The target is YitW from Fructobacillus, annotated as an N-6 adenine-specific DNA methylase; the sequence here may be one domain of it.

Target sequence: MANQKEMQKKITTSLSRVIDPELKIDIVNLGLINQVTVQGNRAIVDLTLTTLGCPLTKILENDIRNQLLSLSEIQEVEVVLTWEPAWNRGRLSPYARIALGL

The starting design is a 78-residue minibinder: SRMAMIPLILKILYNRRLIKNHPELVSEQDADDIFNGVEAEYDRIMAVADEKDPYGGMLYLQFLRLKMVYLRHKATFQ

Backbone model:
């Protein structure tokens, strides 16, 4: 039986496959995930708001859902869009900074 | 302040969609004019921005998104 650490690692790996279509960097390295909660077979992903429009946000929500539903342990995915805490440039990983030429 | 950041964020969103979705309508000069204009506004706003303004982070990331779309569009010209 997978423990909670192992499940969190699987989720983080799956979320690393979700790519921002404009920055071409995954949402984990961009620091867009506030937290992920797993309750049985249900994953709740807290995604930080980084835009005032819906199109990019909807693309990322759909890709998050698709990636996590590919895990046999997950049967339901909820993506929650939050304003707090606000995204800031300190949330970029060293990898993301290099890839963006920062 | 947020009053200046929100209009610029919306301008970025509009122009990014224009360049990304309708590149045939955006000449090299149009793209340069768009990006240079946005960059100048961005620099002025961020020079006096409060570091804790939640719209500051959003504006920064949206500017980076526009820059990437612009550079890719620019690369299609000689």
């Amino acid at each position: 039986m997978a423990n909670q650490k192992e499940m969190q690692k699987k989720i983080t790996t799956s979320l690393s496959r979700v790519i921002d279509p404009e920055l071409k960097i995954d949402i984990v390295n961009l620091g867009l995930i506030n937290q992920v909660t797993v309750q049985g077979n249900r994953a709740i992903v807290d995604l930080t708001l980084t835009t005032l429009g819906c199109p990019l946000t909807k693309i990322l929500e759909n890709d998050i859902r698709n990636q996590l539903l590919s895990l046999s342990e997950i049967q339901e995915v909820e993506v929650v869009l939050t304003w707090e805490p606000a995204w800031n440039r300190g949330r970029l990983s060293p990898y993301a900074r290099i890839a963006l030429g920062l | 302040s947020r009053m200046a950041m929100i209009p610029l964020i919306l301008k970025i969103l509009y122009n990014r969609r224009l360049i990304k979705n309708h590149p045939e309508l955006v000449s090299e000069q149009d793209a340069d004019d768009i990006f240079n204009g946005v960059e100048a506004e961005y620099d002025r706003i961020m020079a006096v921005a409060d570091e804790k303004d939640p719209y500051g982070g959003m504006l920064y990331l949206q500017f980076l998104r526009l820059k990437m779309v612009y550079l890719r569009h620019k690369a299609t010209f000689q």

The site lies mostly in target loops: D20 to K24, which includes two acidic residues, L49 to C54, and a stretch bearing W83 and W87. The binder meets it with helices 1 and 3. Every structure and every verdict on binding here comes from computation, not measurement.

Trial 1. Binder R65, in helix 3, forms a salt bridge with target D20, hydrogen-bonds to T50 and lies against E22, L23 and L56. Does R65→H raise, lower or preserve predicted binding?

Result: It raises it, and this becomes the best design so far. H65 gives up target T50 but hydrogen-bonds to D20 and nestles against D20, E22, L23 and L56. The compact polar ring may fit better in this setting.

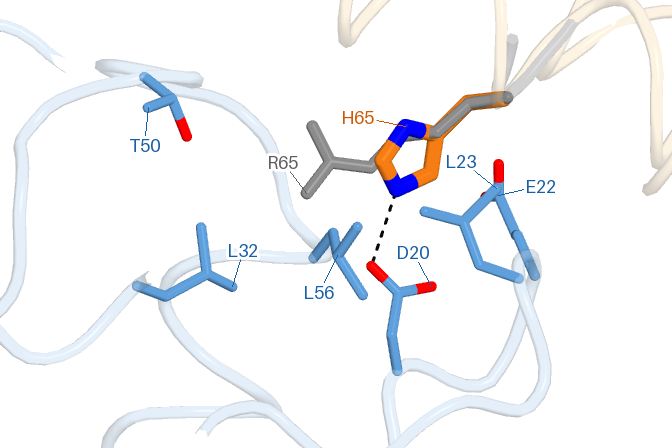
R65→H beside target D20, E22, L23 and T50, with the old side chain gray, the new one orange and target residues blue. Dashes in these pictures mark polar contacts in a single prediction; the description keeps to bonds found in a majority of the models.

Trial 2. In binder helix 1, L13 touches target C54 and K20 pairs with target E22; binder loop residue E51 has no steady partner. True or false: L13→G, K20→E and E51→D together would boost predicted affinity.

Result: False; predicted affinity falls sharply. None of the new residues holds a target contact. Reversing the charge near target E22 probably hurts, and glycine may loosen the helix, but their effects cannot be separated.

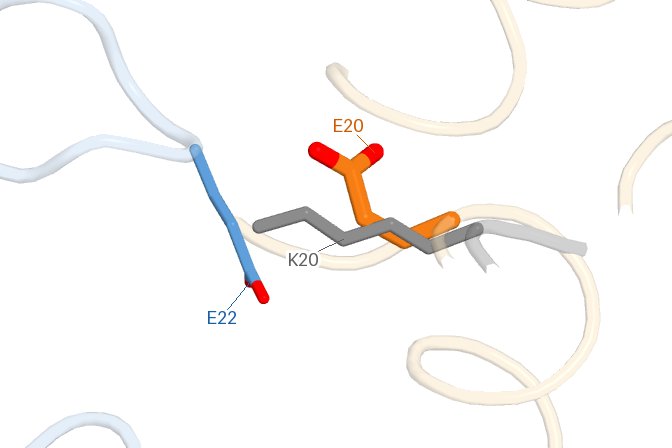
K20→E beside target E22.

Trial 3. Binder L13 rests against target C54. If L13→E alone were made, would predicted binding suffer?

Result: No, it is expected to hold about steady, and the substitution is not kept. E13 only grazes target T51 and L52, while binder I9 gains a contact with L52. Leucine appears dispensable here.

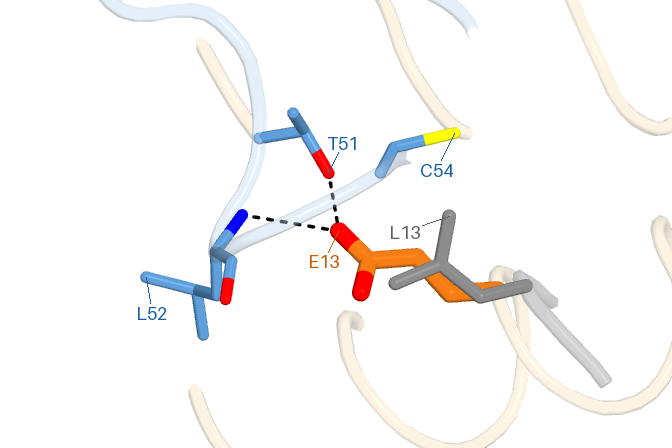
L13→E near target T51, L52 and C54.

Trial 4. Binder R16 forms a salt bridge with target E22, V69 leans on that glutamate, and R72 hydrogen-bonds to its backbone while touching target K24. Does combining R16→I, V69→M and R72→E sacrifice predicted binding strength?

Result: Yes, modelled strength drops. M69 still meets target E22, but I16 only brushes it, and E72 scarcely reaches target K24. Losing the backbone bond while adding negative charge beside an acidic loop is one plausible cause.

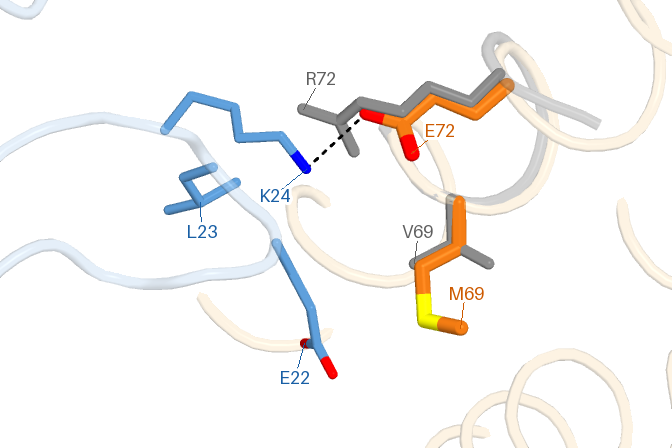
R72→E and V69→M beside target E22, L23 and K24.

Trial 5. Binder L64, in helix 3, sits against target L102. Indicate whether L64→H raises, lowers or preserves predicted binding.

Result: It lowers it greatly, and the binder can no longer be placed reliably on the target. With only one residue changed, this suggests that the position needs a nonpolar partner for the target's leucine.

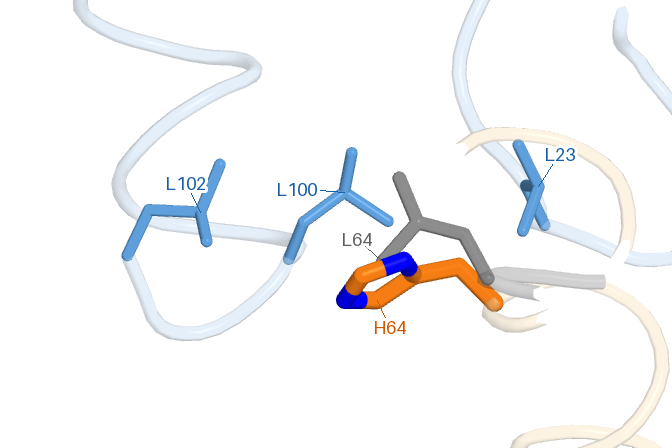
L64→H near target L23, L100 and L102.

Trial 6. Binder L13 touches target C54, R16 pairs with target E22, and Q62 hydrogen-bonds to the backbone of target T50. True or false: L13→F, R16→M and Q62→H would boost predicted affinity.

Result: False; computed affinity goes down. F13 hardly meets target C54, M16 has no steady contact, and H62 rests on target T51 without the backbone bond. The lost polar contacts may matter, although binder R72 gains a salt bridge to target E22.

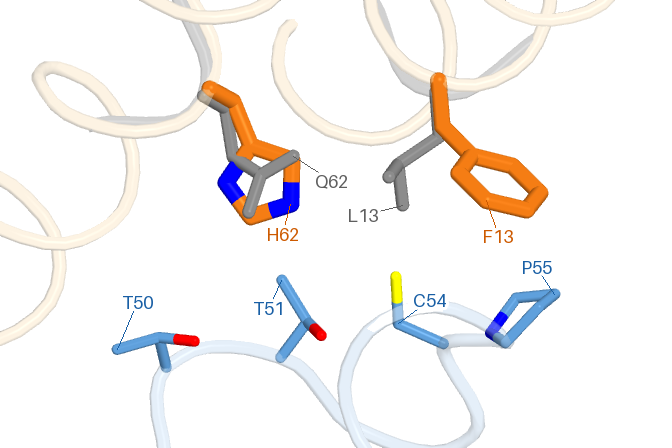
Q62→H and L13→F near target T50, T51, C54 and P55.

Trial 7. Binder Y60 lies against target W87 and R89, while binder G57 skims W87 and Y42, in helix 2, skims R89. If Y42→E, G57→E and Y60→D were made, would predicted binding suffer?

Result: Yes, it is predicted to suffer badly, with no trustworthy bound arrangement. Three new carboxylates probably make a poor replacement for aromatic surface near target W87, even with R89 close by.

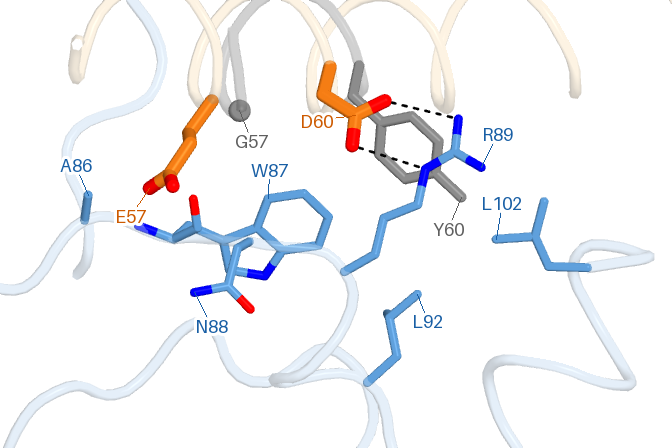
Y60→D and G57→E near target W87, N88 and R89.

Trial 8. Binder L61 contacts target T50 and W87, Q62 bonds to the T50 backbone, and H65 bonds to target D20. Does combining L61→I, Q62→N and H65→V sacrifice predicted binding strength?

Result: Yes, a great deal in the model, which finds no dependable complex. Valine's side chain cannot hydrogen-bond and asparagine has less reach than glutamine, so two polar anchors may vanish together. No single substitution can be blamed.

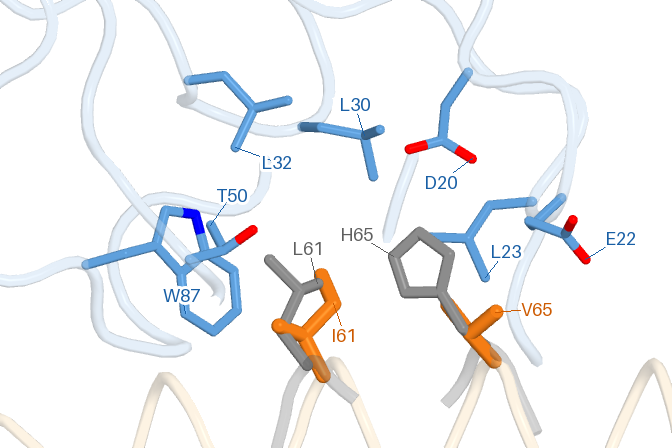
H65→V and L61→I among target D20, E22, L23, T50 and W87.

Trial 9. Binder K20 forms a salt bridge with target E22, Y42 grazes target R89, and M68 touches target L23 and L100. Do K20→H, Y42→W and M68→I raise, lower or preserve predicted binding?

Result: They lower it. I68 keeps both leucine contacts, W42 has no steady partner, and H20 touches target E22 without a salt bridge. That lost charge pair is a likely contributor, consistent with trial 2.

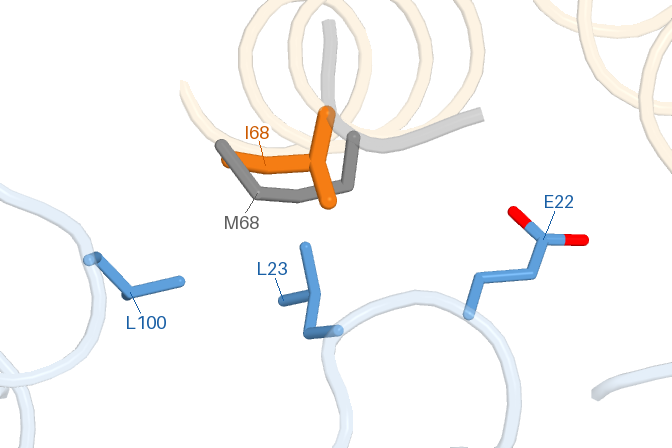
M68→I near target E22, L23 and L100.

Trial 10. Binder L13 touches target C54, R17 just reaches target P55, and H65 bonds to target D20. True or false: L13→E, R17→Q and H65→R would boost predicted affinity.

Result: True, predicted affinity goes up, and all three enter the best design so far. E13 hydrogen-bonds to the backbone of target L52, G53 and C54, and Q17 settles against target P55. R65 recovers its salt bridge to target D20 and its bonds to T50, while binder I9 and L10 regain target L52.

A carboxylate suits a loop's backbone NH groups. Yet L13→E alone was neutral, and histidine earlier beat arginine, so the substitutions seem to depend on each other. Perhaps R65 holds the target loop where E13 can reach it.

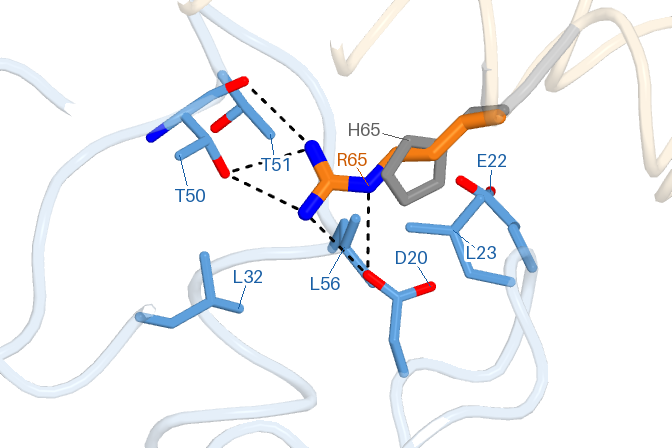
H65→R beside target D20, E22, L23, T50 and L56.

Trial 11. Binder Q17 touches target P55, L61 sits among target L23, T50 and W87, and R72 bonds to the backbone of target E22. If Q17→K, L61→W and R72→K were made, would predicted binding suffer?

Result: Yes, severely; the prediction yields no credible placement. Tryptophan may be too bulky for the space around binder position 61, though the two lysines could also contribute.

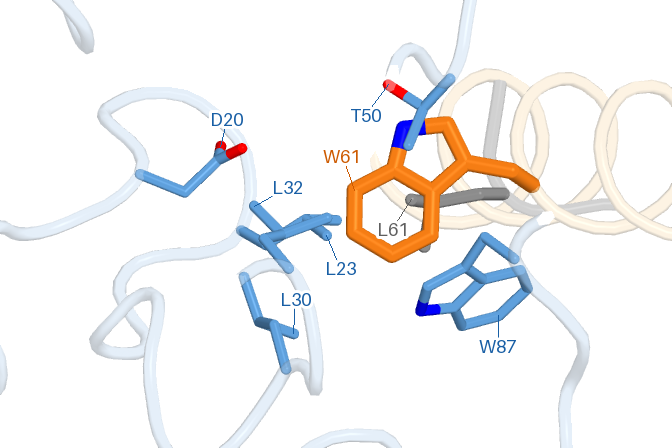
L61→W among target L23, L32, T50 and W87.

Trial 12. Binder G37, in helix 2, makes no lasting target contact. Does G37→D sacrifice predicted binding strength?

Result: No, modelled strength is roughly preserved, and the substitution is not kept. D37 also lacks a partner, so it probably lies too far from the interface to matter.

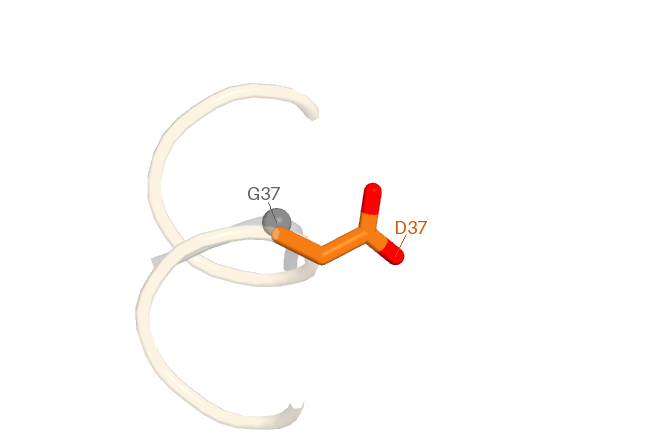
G37→D, with no target residue near enough to draw.

Trial 13. Binder E13 bonds to the target backbone from L52 to C54, Y60 lies on target W87 and R89, and Q62 bonds to the backbone of target T50. Indicate whether E13→K, Y60→Q and Q62→L raise, lower or preserve predicted binding.

Result: They lower it sharply. K13 loses the loop, and binder I9, L10 and Q17 lose their contacts too. L62 touches target T51 without a hydrogen bond. Q60 keeps target W87 and adds N88 and a bond to the R89 backbone, apparently too little to offset the losses.

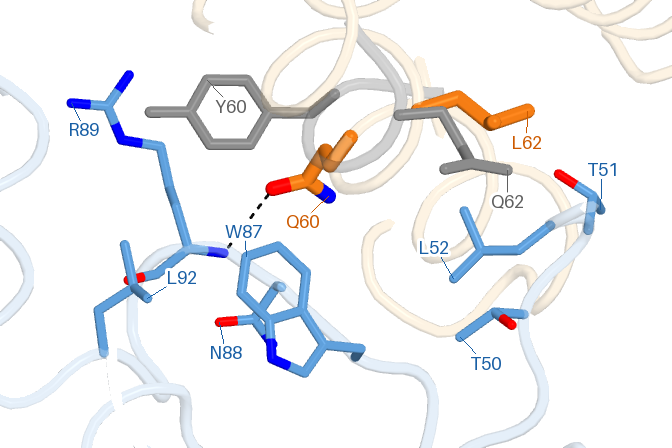
Y60→Q and Q62→L near target T50, T51, W87, N88 and R89.

Trial 14. Binder R16 pairs with target E22, binder loop residue E24 has no steady contact, and L61 meets target L23, T50 and W87. True or false: R16→I, E24→K and L61→I would boost predicted affinity.

Result: True, computed affinity rises, and all three are carried forward. I16 rests on target E22, which now forms a salt bridge with binder R65. I61 keeps leucine's partners, and binder K24 makes no steady contact. The new charge pair or a closer fit may help, but neither is isolated. Both isoleucines appeared in earlier losing combinations, so a failed group need not condemn each member.

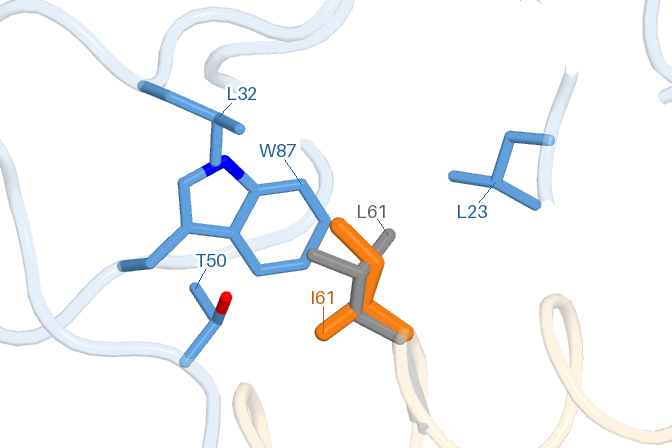
L61→I among target L23, L32, T50 and W87.

Trial 15. Binder Y55, in helix 3, leans on target W83. If Y55→L were made, would predicted binding suffer?

Result: No, it is expected to stay about level, and Y55 is retained. L55 has no steady target contact, which suggests that this aromatic pairing adds little.

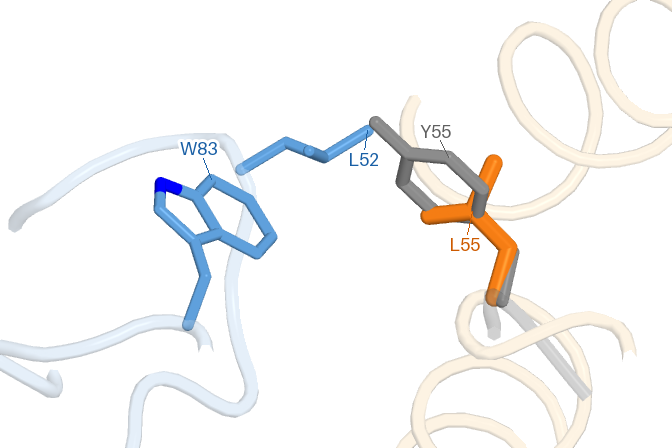
Y55→L near target L52 and W83.

Trial 16. Binder Y42 skims target R89, Y55 touches target W83, and I61 fits among target L23, T50 and W87. Does combining Y42→D, Y55→D and I61→E sacrifice predicted binding strength?

Result: Yes, the predicted loss is large, and no reliable complex emerges. Burying a charge in the largely nonpolar surroundings of binder position 61 is a likely cause, though the aspartates may add to it.

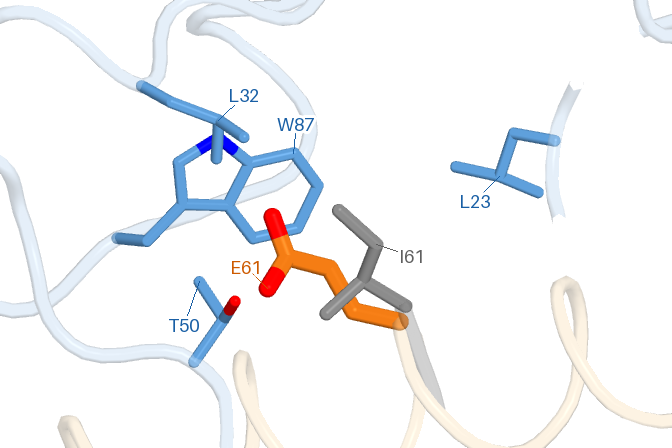
I61→E, laid onto the earlier design's pose, among target L23, L32, T50 and W87.

Trial 17. Binder N15 and G56 have no steady partners, while I61 meets target L23, T50 and W87. Do N15→D, G56→Y and I61→L raise, lower or preserve predicted binding?

Result: They roughly preserve it and are not kept. L61 has the same partners, D15 has none, and Y56 grazes target R89. Binder E51 gains a salt bridge to R89 while E13 loses target C54, so gains and losses may cancel.

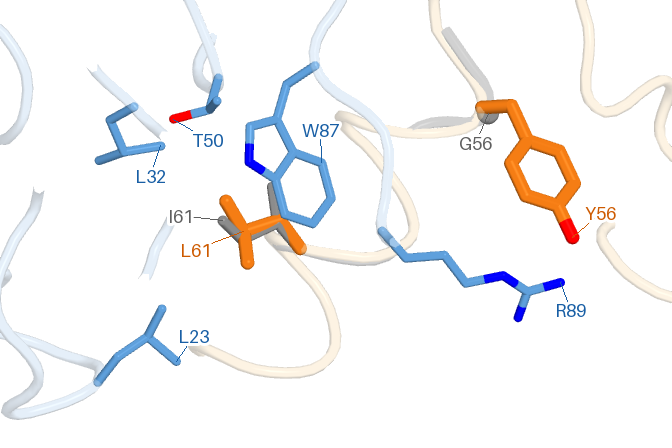
I61→L and G56→Y near target L23, T50, W87 and R89.

The best design overall comes from trial 14 and is predicted to bind far better than the start. It carries L13→E, R16→I, R17→Q, E24→K and L61→I.

Final sequence: SRMAMIPLILKIEYNIQLIKNHPKLVSEQDADDIFNGVEAEYDRIMAVADEKDPYGGMLYIQFLRLKMVYLRHKATFQ

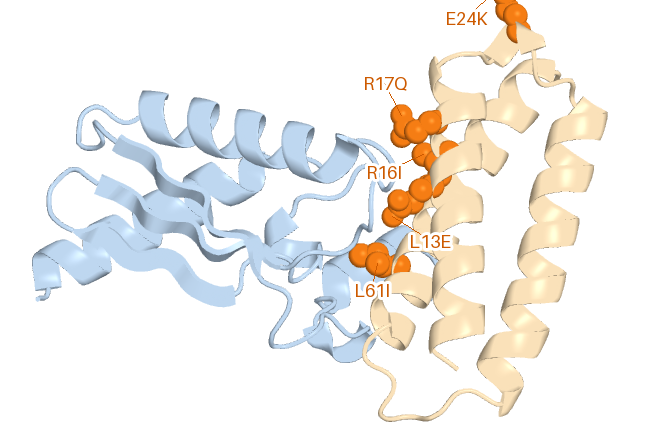
The final complex, with the target pale blue, the binder pale orange and side chains that differ from the start as orange spheres.

The predictions favor a nonpolar center on binder helix 3: isoleucine or leucine at 61 against target L23, T50 and W87, and leucine at 64 against target L102. Binder I6, I9, L10 and M58 cover target L52, and Y60 covers target W87, though none is tested alone.

Around that center, they favor polar side chains that reach the target's loops. Binder E13 bonds to the backbone from L52 to C54 when accompanied by Q17 and R65, and Q62 bonds to the backbone of target T50. Binder K20, R65 and R72 offer positive charge to the target's D20 and E22 loop, where binder position 16 can be nonpolar. Positions 37 and 55 tolerate the single substitutions tried.

The predictions disfavor histidine at 64. Judging from combined substitutions, they also disfavor charge or great bulk at 61, acidic residues facing target E22 or W87, and giving up the hydrogen bonds to the target's backbone at binder positions 13, 62 and 72.